Target, a DUF5678 domain-containing protein from bacterial candidate phyla: MKKRDDLKILYEKVYSEPKYKGKHIIIIGGRIFAAKTGLTASKMLEELIKKHPRSTPSLTYIPKADTLILLK

Starting binder, a nanobody: QVQLQESGGGLVQPGGSLTLSCAASGYTGSISFMGWFRQAPGKENEGVAAINTKSGSTTYADSVKGRFTISRDNAKDTVYLRMNSLKPEDTAIYYCASFVYDDRSDRFYPYWGQGTQVTVSS

Structure prediction before any mutation:
Amino acid sequence: MKKRDDLKILYEKVYSEPKYKGKHIIIIGGRIFAAKTGLTASKMLEELIKKHPRSTPSLTYIPKADTLILLK
Amino acid sequence: QVQLQESGGGLVQPGGSLTLSCAASGYTGSISFMGWFRQAPGKENEGVAAINTKSGSTTYADSVKGRFTISRDNAKDTVYLRMNSLKPEDTAIYYCASFVYDDRSDRFYPYWGQGTQVTVSS
């Protein structure tokens, strides 16, 4: 998976979606996976790597909307 | 600031061997696992090998199984990729990655190295 494709998925499909706010995001093989806690995200990534050992993951955290309001 | 420093790349003939190393420093929290990824010219970045830093469990891409071995130093901040029976198809920039969980903030972070070139050519 190319870095450019993952960034496009992030901006087009993840950042704009309220359901991903406050969650850790894993993008791997062009697919989006989300976890509420960092611990769950770490376990999820390990399983995804075992299932898809040739894929390269992209990881990020989506802050809650109130963080953006505070940056005014 | 987390830093990953790869070393051990170079030019080698088909059938040869190389050992890559990756030293991690400056992290806060615990490294959950580390891995090697590679990108050949004109190709997608792909996973090569990963190791769970607590259990020692390893994962390999099918194309390198039996030829490559990922291992970890007892100091636990350095991982190695021993590459045997190298093929021209293994030519790529090899990147180290470290995946760190910080239980105080409950955040999970990836860190990537700058890469080291491996060239397998006659």

The site centers on a target helix bearing G38, L39, A41, S42, L45, E46 and I49, beside a loop and strand running from R54 to Y61. The binder's CDR1 and CDR2 meet the helix, its framework meets the loop, and CDR3 spans helix and strand. Numbering is sequential along each chain, with no antibody scheme, and all mutations are in the binder. Every structure and outcome here is a computed prediction, untested by experiment.

## Design 1: T59E

T59 in CDR2 rests against the target's I49. Glutamate here is predicted to be very harmful, and no reliable binding mode emerges. A charged group probably suits this nonpolar contact poorly. The starting binder remains the current lead.

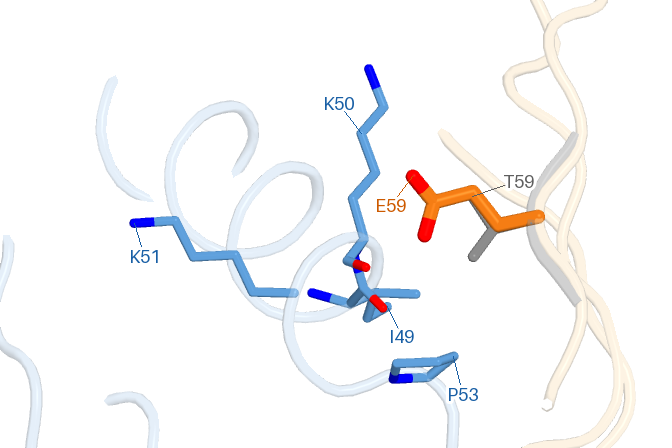
T59E overlaid on the lead's pose near target I49 and K50, with the old side chain gray, the new one orange and target residues blue. Throughout, dashed lines are the polar contacts of just the one model drawn; the text counts only contacts that most of the models share.

## Design 2: F33R/F99Y/P110F

F33 in CDR1 covers target L45, E46 and I49. In CDR3, F99 touches target L45, P57 and L59, and P110 also meets L59. Predicted binding is greatly reduced, and the pose becomes uncertain. Added charge, polarity or bulk could each disturb this largely hydrophobic surface.

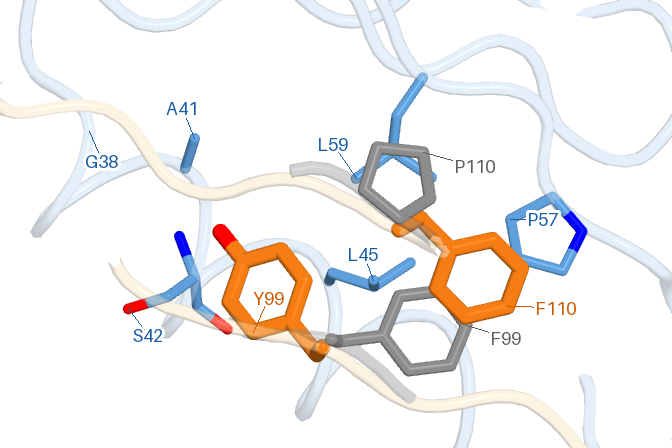
F99Y and P110F on the lead's pose, near target L45, P57 and L59.

## Design 3: Y101Q/R107L

In CDR3, Y101 lies against target G38 and L39, and R107 against target Y61. The pair is predicted to impair binding severely, leaving no dependable pose. Loss of the aromatic ring may matter, but the two effects cannot be separated.

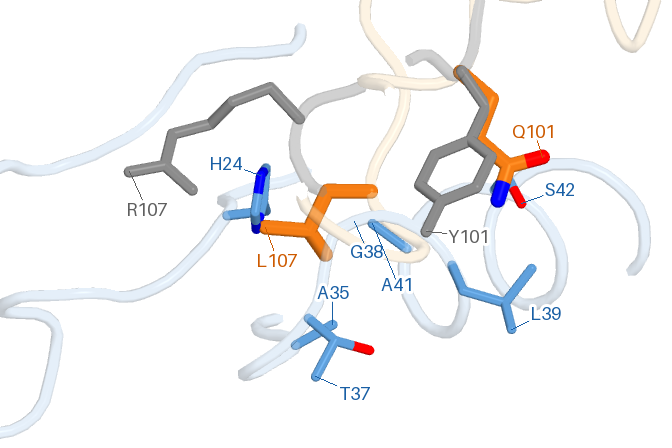
Y101Q and R107L on the lead's pose, near target H24, G38 and L39.

## Design 4: F33L

Leucine replaces the ring that covers target L45, E46 and I49. The modelled interaction gets much stronger, and this becomes the current lead. L33 keeps L45 and E46 but releases I49. The binder's D106 also trades hydrogen bonds to the target backbone at G38 and L39 for one to target H24. A smaller, still nonpolar side chain may let the binder settle better against the helix.

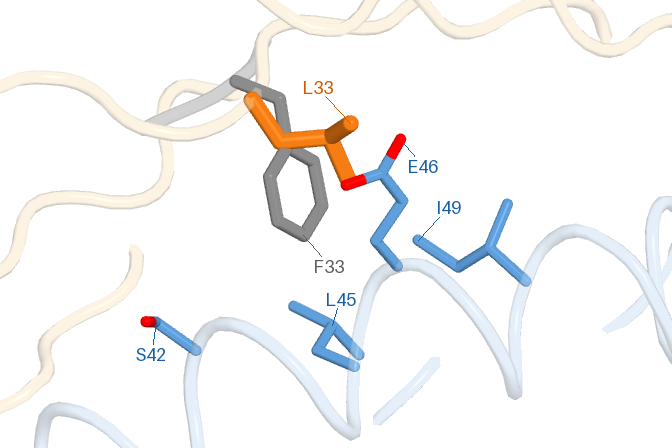
F33L beside target L45, E46 and I49.

## Design 5: T59E

T59, still touching target I49, now becomes glutamate in the L33 background. Predicted binding again falls sharply, with no trustworthy pose. The change at position 33 evidently does not make room for a charge here.

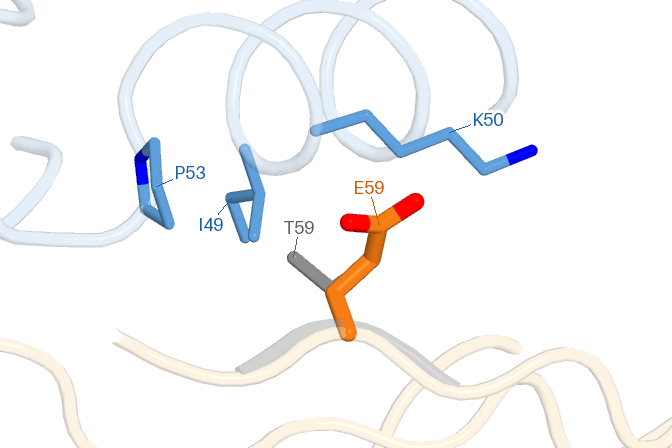
T59E on the lead's pose, near target I49, K50 and P53.

## Design 6: F99V/R107Q/F108N

F99 contacts target L45, P57 and L59, while R107 now only grazes target H24. F108, also in CDR3, nestles among target G38, A41, S42, L45 and L59. The combination is predicted to be very harmful and yields no settled pose. Removing both rings probably strips too much nonpolar surface from the interface.

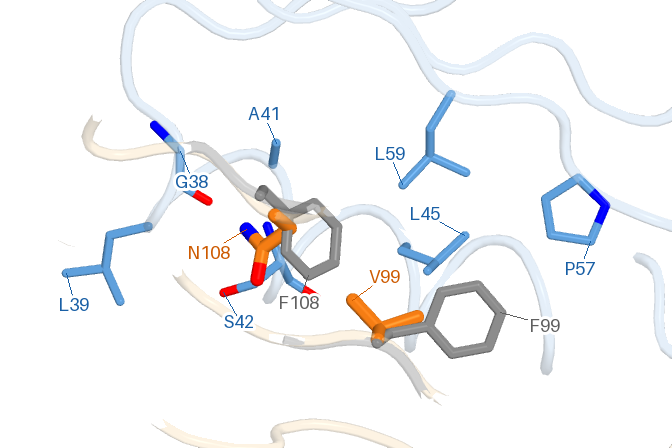
F99V and F108N on the lead's pose, near target A41, L45 and L59.

## Design 7: F99N

Here only the ring against target L45, P57 and L59 changes. The modelled interaction gets far weaker, and the binder cannot be placed reliably. A small polar amide is likely a poor partner for leucine and proline.

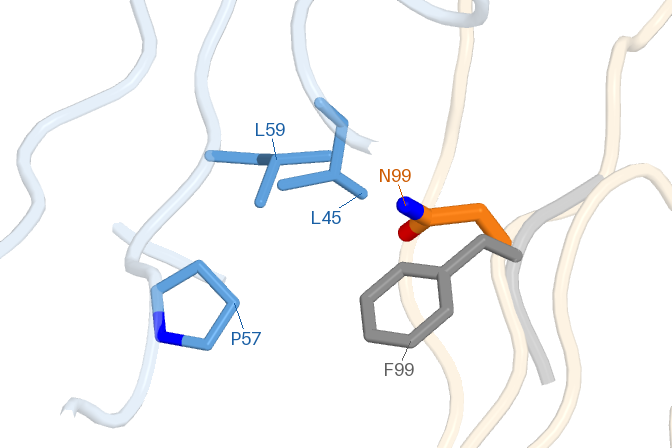
F99N on the lead's pose, near target L45, P57 and L59.

## Design 8: T59E/F99W

These mutations alter the contact with target I49 and the ring against target L45, P57 and L59. Predicted binding is greatly reduced, with the pose unresolved. T59E does this alone, so little is learned about tryptophan.

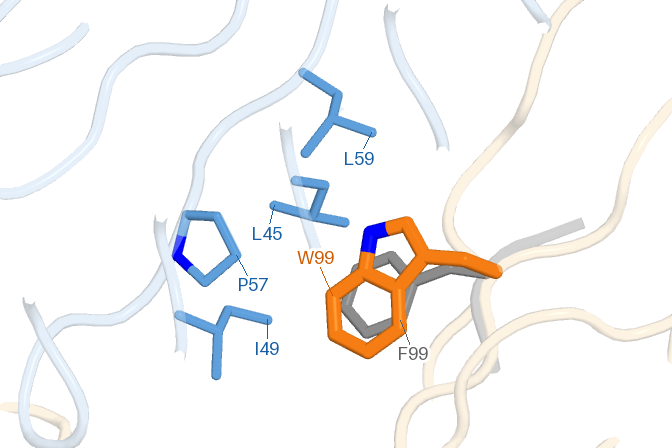
F99W on the lead's pose, near target L45, I49, P57 and L59.

## Design 9: G29N/F108P

G29 in CDR1 has no steady partner, whereas F108 fills the space between the target helix and L59. The pair is predicted to impair binding badly, and no clear pose results. Proline may leave that space empty and distort CDR3, although G29N could contribute.

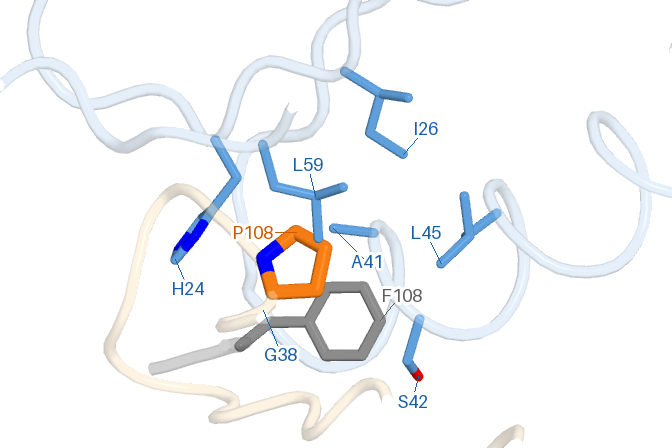
F108P on the lead's pose, near target A41, S42, L45 and L59.

## Design 10: F99W

Tryptophan alone now replaces the phenylalanine against target L45, P57 and L59. It is predicted to be very harmful, and the resulting pose is unreliable. The larger ring may not fit among this lead's surrounding side chains.

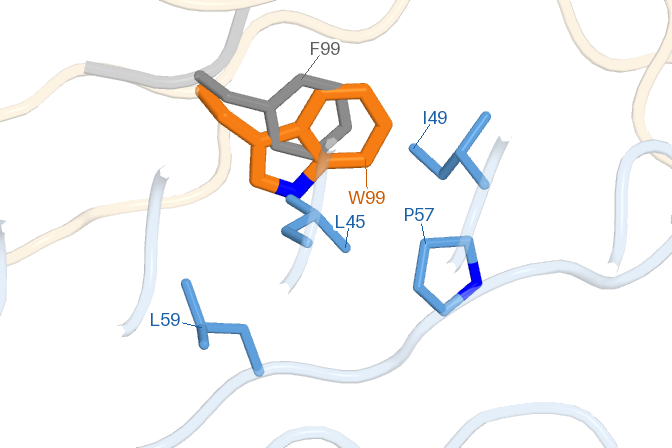
F99W near target L45, I49, P57 and L59.

## Design 11: N52D/F99H/Y109F

N52 in CDR2 hydrogen-bonds to target E46, F99 covers the patch around target L45, and Y109 in CDR3 makes no lasting contact. The modelled interaction weakens greatly and loses any definite pose. Aspartate could repel E46, and histidine may be too polar for the patch.

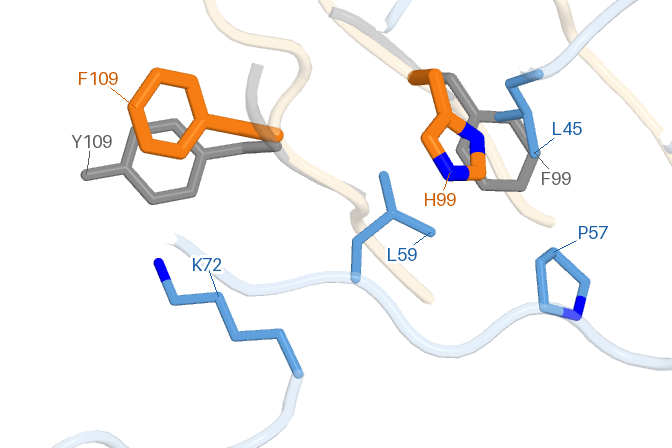
F99H and Y109F on the lead's pose, near target L45, L59 and K72.

## Design 12: L33R

L33 sits against target L45 and E46. Arginine is predicted to impair binding severely, with no credible pose. Although it could in principle pair with E46, a compact nonpolar contact seems to matter more.

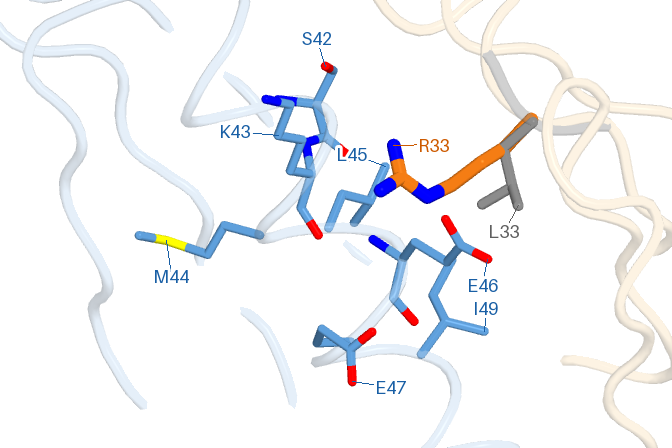
L33R on the lead's pose, near target L45, E46 and I49.

## Design 13: F99D/F108H

Both original rings touch target L45 and L59. Predicted binding is much reduced, and the binder's placement is uncertain. Burying a carboxylate and a polar ring against leucines would probably be costly.

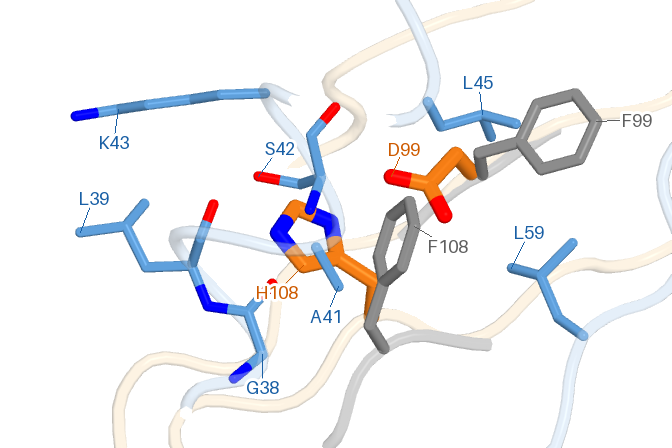
F99D and F108H on the lead's pose, near target S42, L45 and L59.

## Design 14: K54D/D103K/P110E

K54 in CDR2 and D103 in CDR3 have no steady target contacts, while P110 touches target L59. Predicted binding is greatly improved, and all three mutations enter the current lead. E110 lies along target S58 and L59, hydrogen-bonds to the backbone of M1 and L59, and forms a salt bridge with K2. In the framework, W112 gains contact with target M1, while E44 stops resting against target K2 and nears the like-charged D5. D54 and K103 still lack partners, so E110 is the plausible contributor, though it is not tested alone.

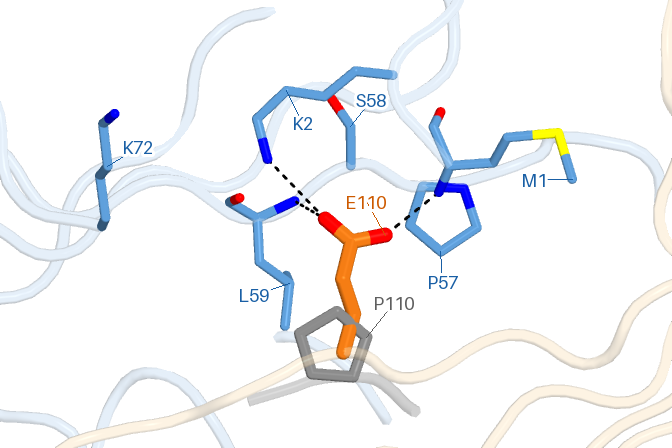
P110E beside target M1, K2, S58 and L59.

## Design 15: Y101D

Y101 covers target G38 and L39. With aspartate, the modelled interaction gets much weaker. D101 keeps G38 but loses L39, suggesting that this spot needs a larger, less polar side chain.

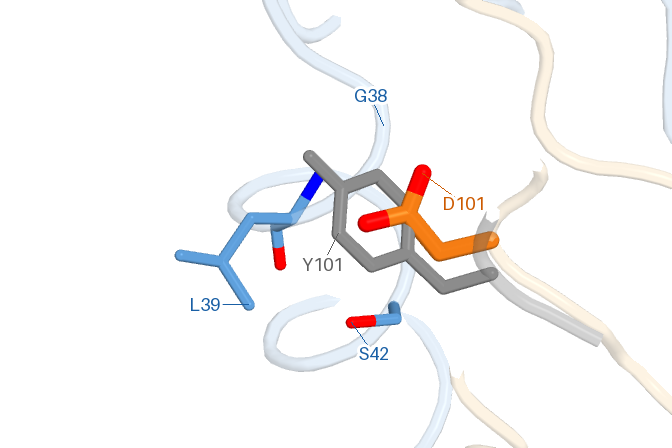
Y101D beside target G38, L39 and S42.

## Design 16: D106Y/R107A

In the current lead, D106 touches target T37 and hydrogen-bonds to the backbone of G38 and L39, while R107 leans on target Y61. The pair is predicted to be very harmful, and the pose is in doubt. Tyrosine probably cannot mimic aspartate at the start of the helix, and alanine offers Y61 little surface.

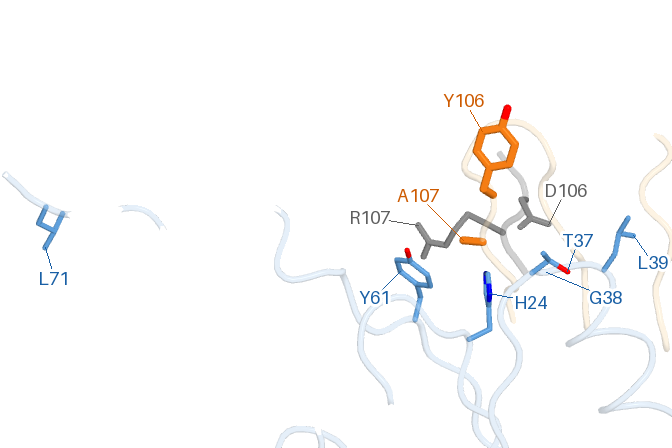
D106Y and R107A near target T37, G38, L39 and Y61.

## Design 17: S57Q/D106N/R107D

S57 in CDR2 brushes target E46 and K50, D106 engages target T37 to L39, and R107 meets target Y61. Predicted binding drops steeply. Q57 only skims K50, N106 keeps T37 and a backbone bond to G38 but loses L39, and D107 leaves Y61 to graze target H24. The binder's E110 also loses its bonds to target M1 and K2. These scattered losses may add up, and no single mutation can be blamed.

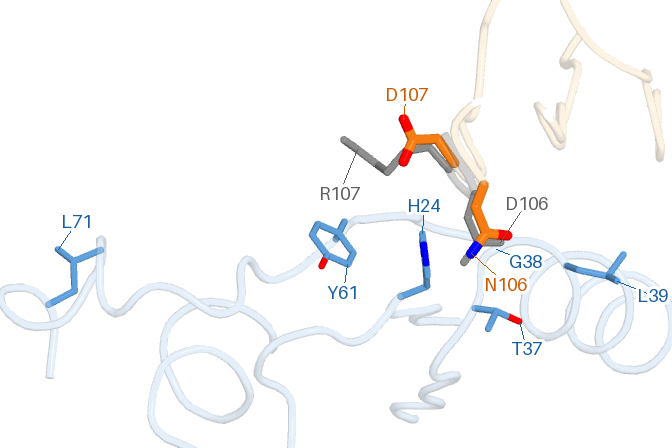
D106N and R107D near target H24, T37, G38 and Y61.

## Design 18: F99W/F108L

F99 now touches target L45 and P57, and F108 contacts target G38, A41, S42, L45 and L59. The pair is predicted to be helpful, by a clear but more moderate margin, and is carried forward. W99 keeps both partners, while L108 releases L45 and hydrogen-bonds through its backbone to target H24. The binder's S32 gains a hydrogen bond to target S42, and D106 a backbone bond to target G38, although E110 loses its salt bridge. Leucine may make room for the tryptophan that was harmful in design 10, but the mutations from design 14 could also matter.

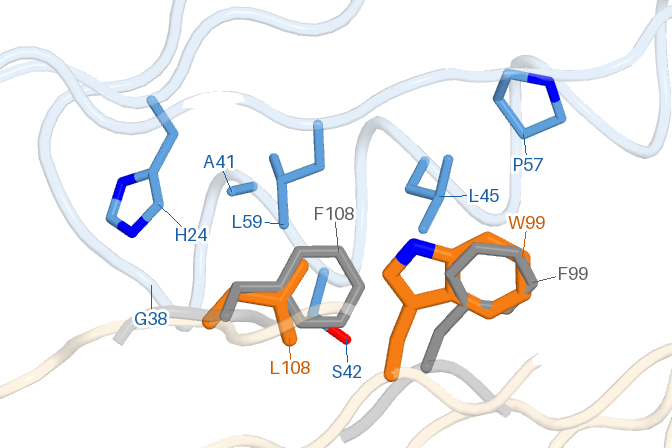
F99W and F108L beside target H24, S42, L45, P57 and L59.

## What the target wants

Design 18 is the best overall, with a confidently modelled interface and far better predicted binding than the start. It carries F33L/K54D/F99W/D103K/F108L/P110E.

Final sequence: QVQLQESGGGLVQPGGSLTLSCAASGYTGSISLMGWFRQAPGKENEGVAAINTDSGSTTYADSVKGRFTISRDNAKDTVYLRMNSLKPEDTAIYYCASWVYDKRSDRLYEYWGQGTQVTVSS

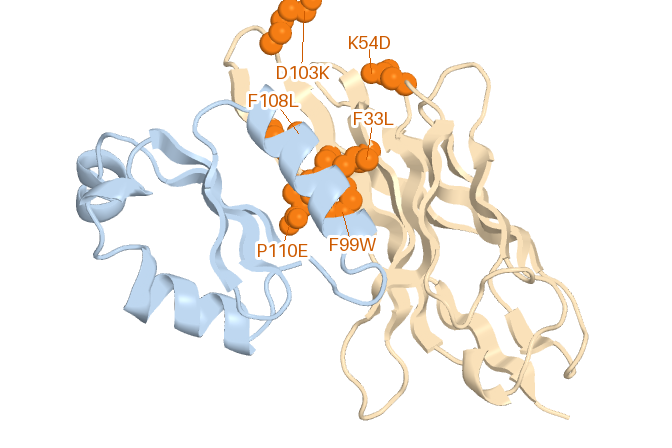
The final complex, with the target pale blue, the binder pale orange and the mutated side chains as orange spheres.

The predictions favor a nonpolar core against target A41, L45, P57 and L59. In the binder, this means leucine at 33, an aromatic ring at 99 and a hydrophobic residue at 108. Sizes appear to be linked, since tryptophan at 99 is favored only in the design that also has leucine at 108.

Around this core, the predictions favor keeping binder T59 against target I49 and Y101 against target L39. The best design also retains N52 bonded to target E46, D106 at target G38 and R107 on target Y61, though these are changed only in combinations. Glutamate at 110 appears to suit the backbone of target M1 and L59, even without a salt bridge. Framework residues F37, N45, G47 and W112, never varied, hold the target loop from R54 to P57.

The changes to avoid, on these predictions, are arginine at 33, acidic residues at 59 or 101, small polar residues at 99, and probably polar residues or proline at 108.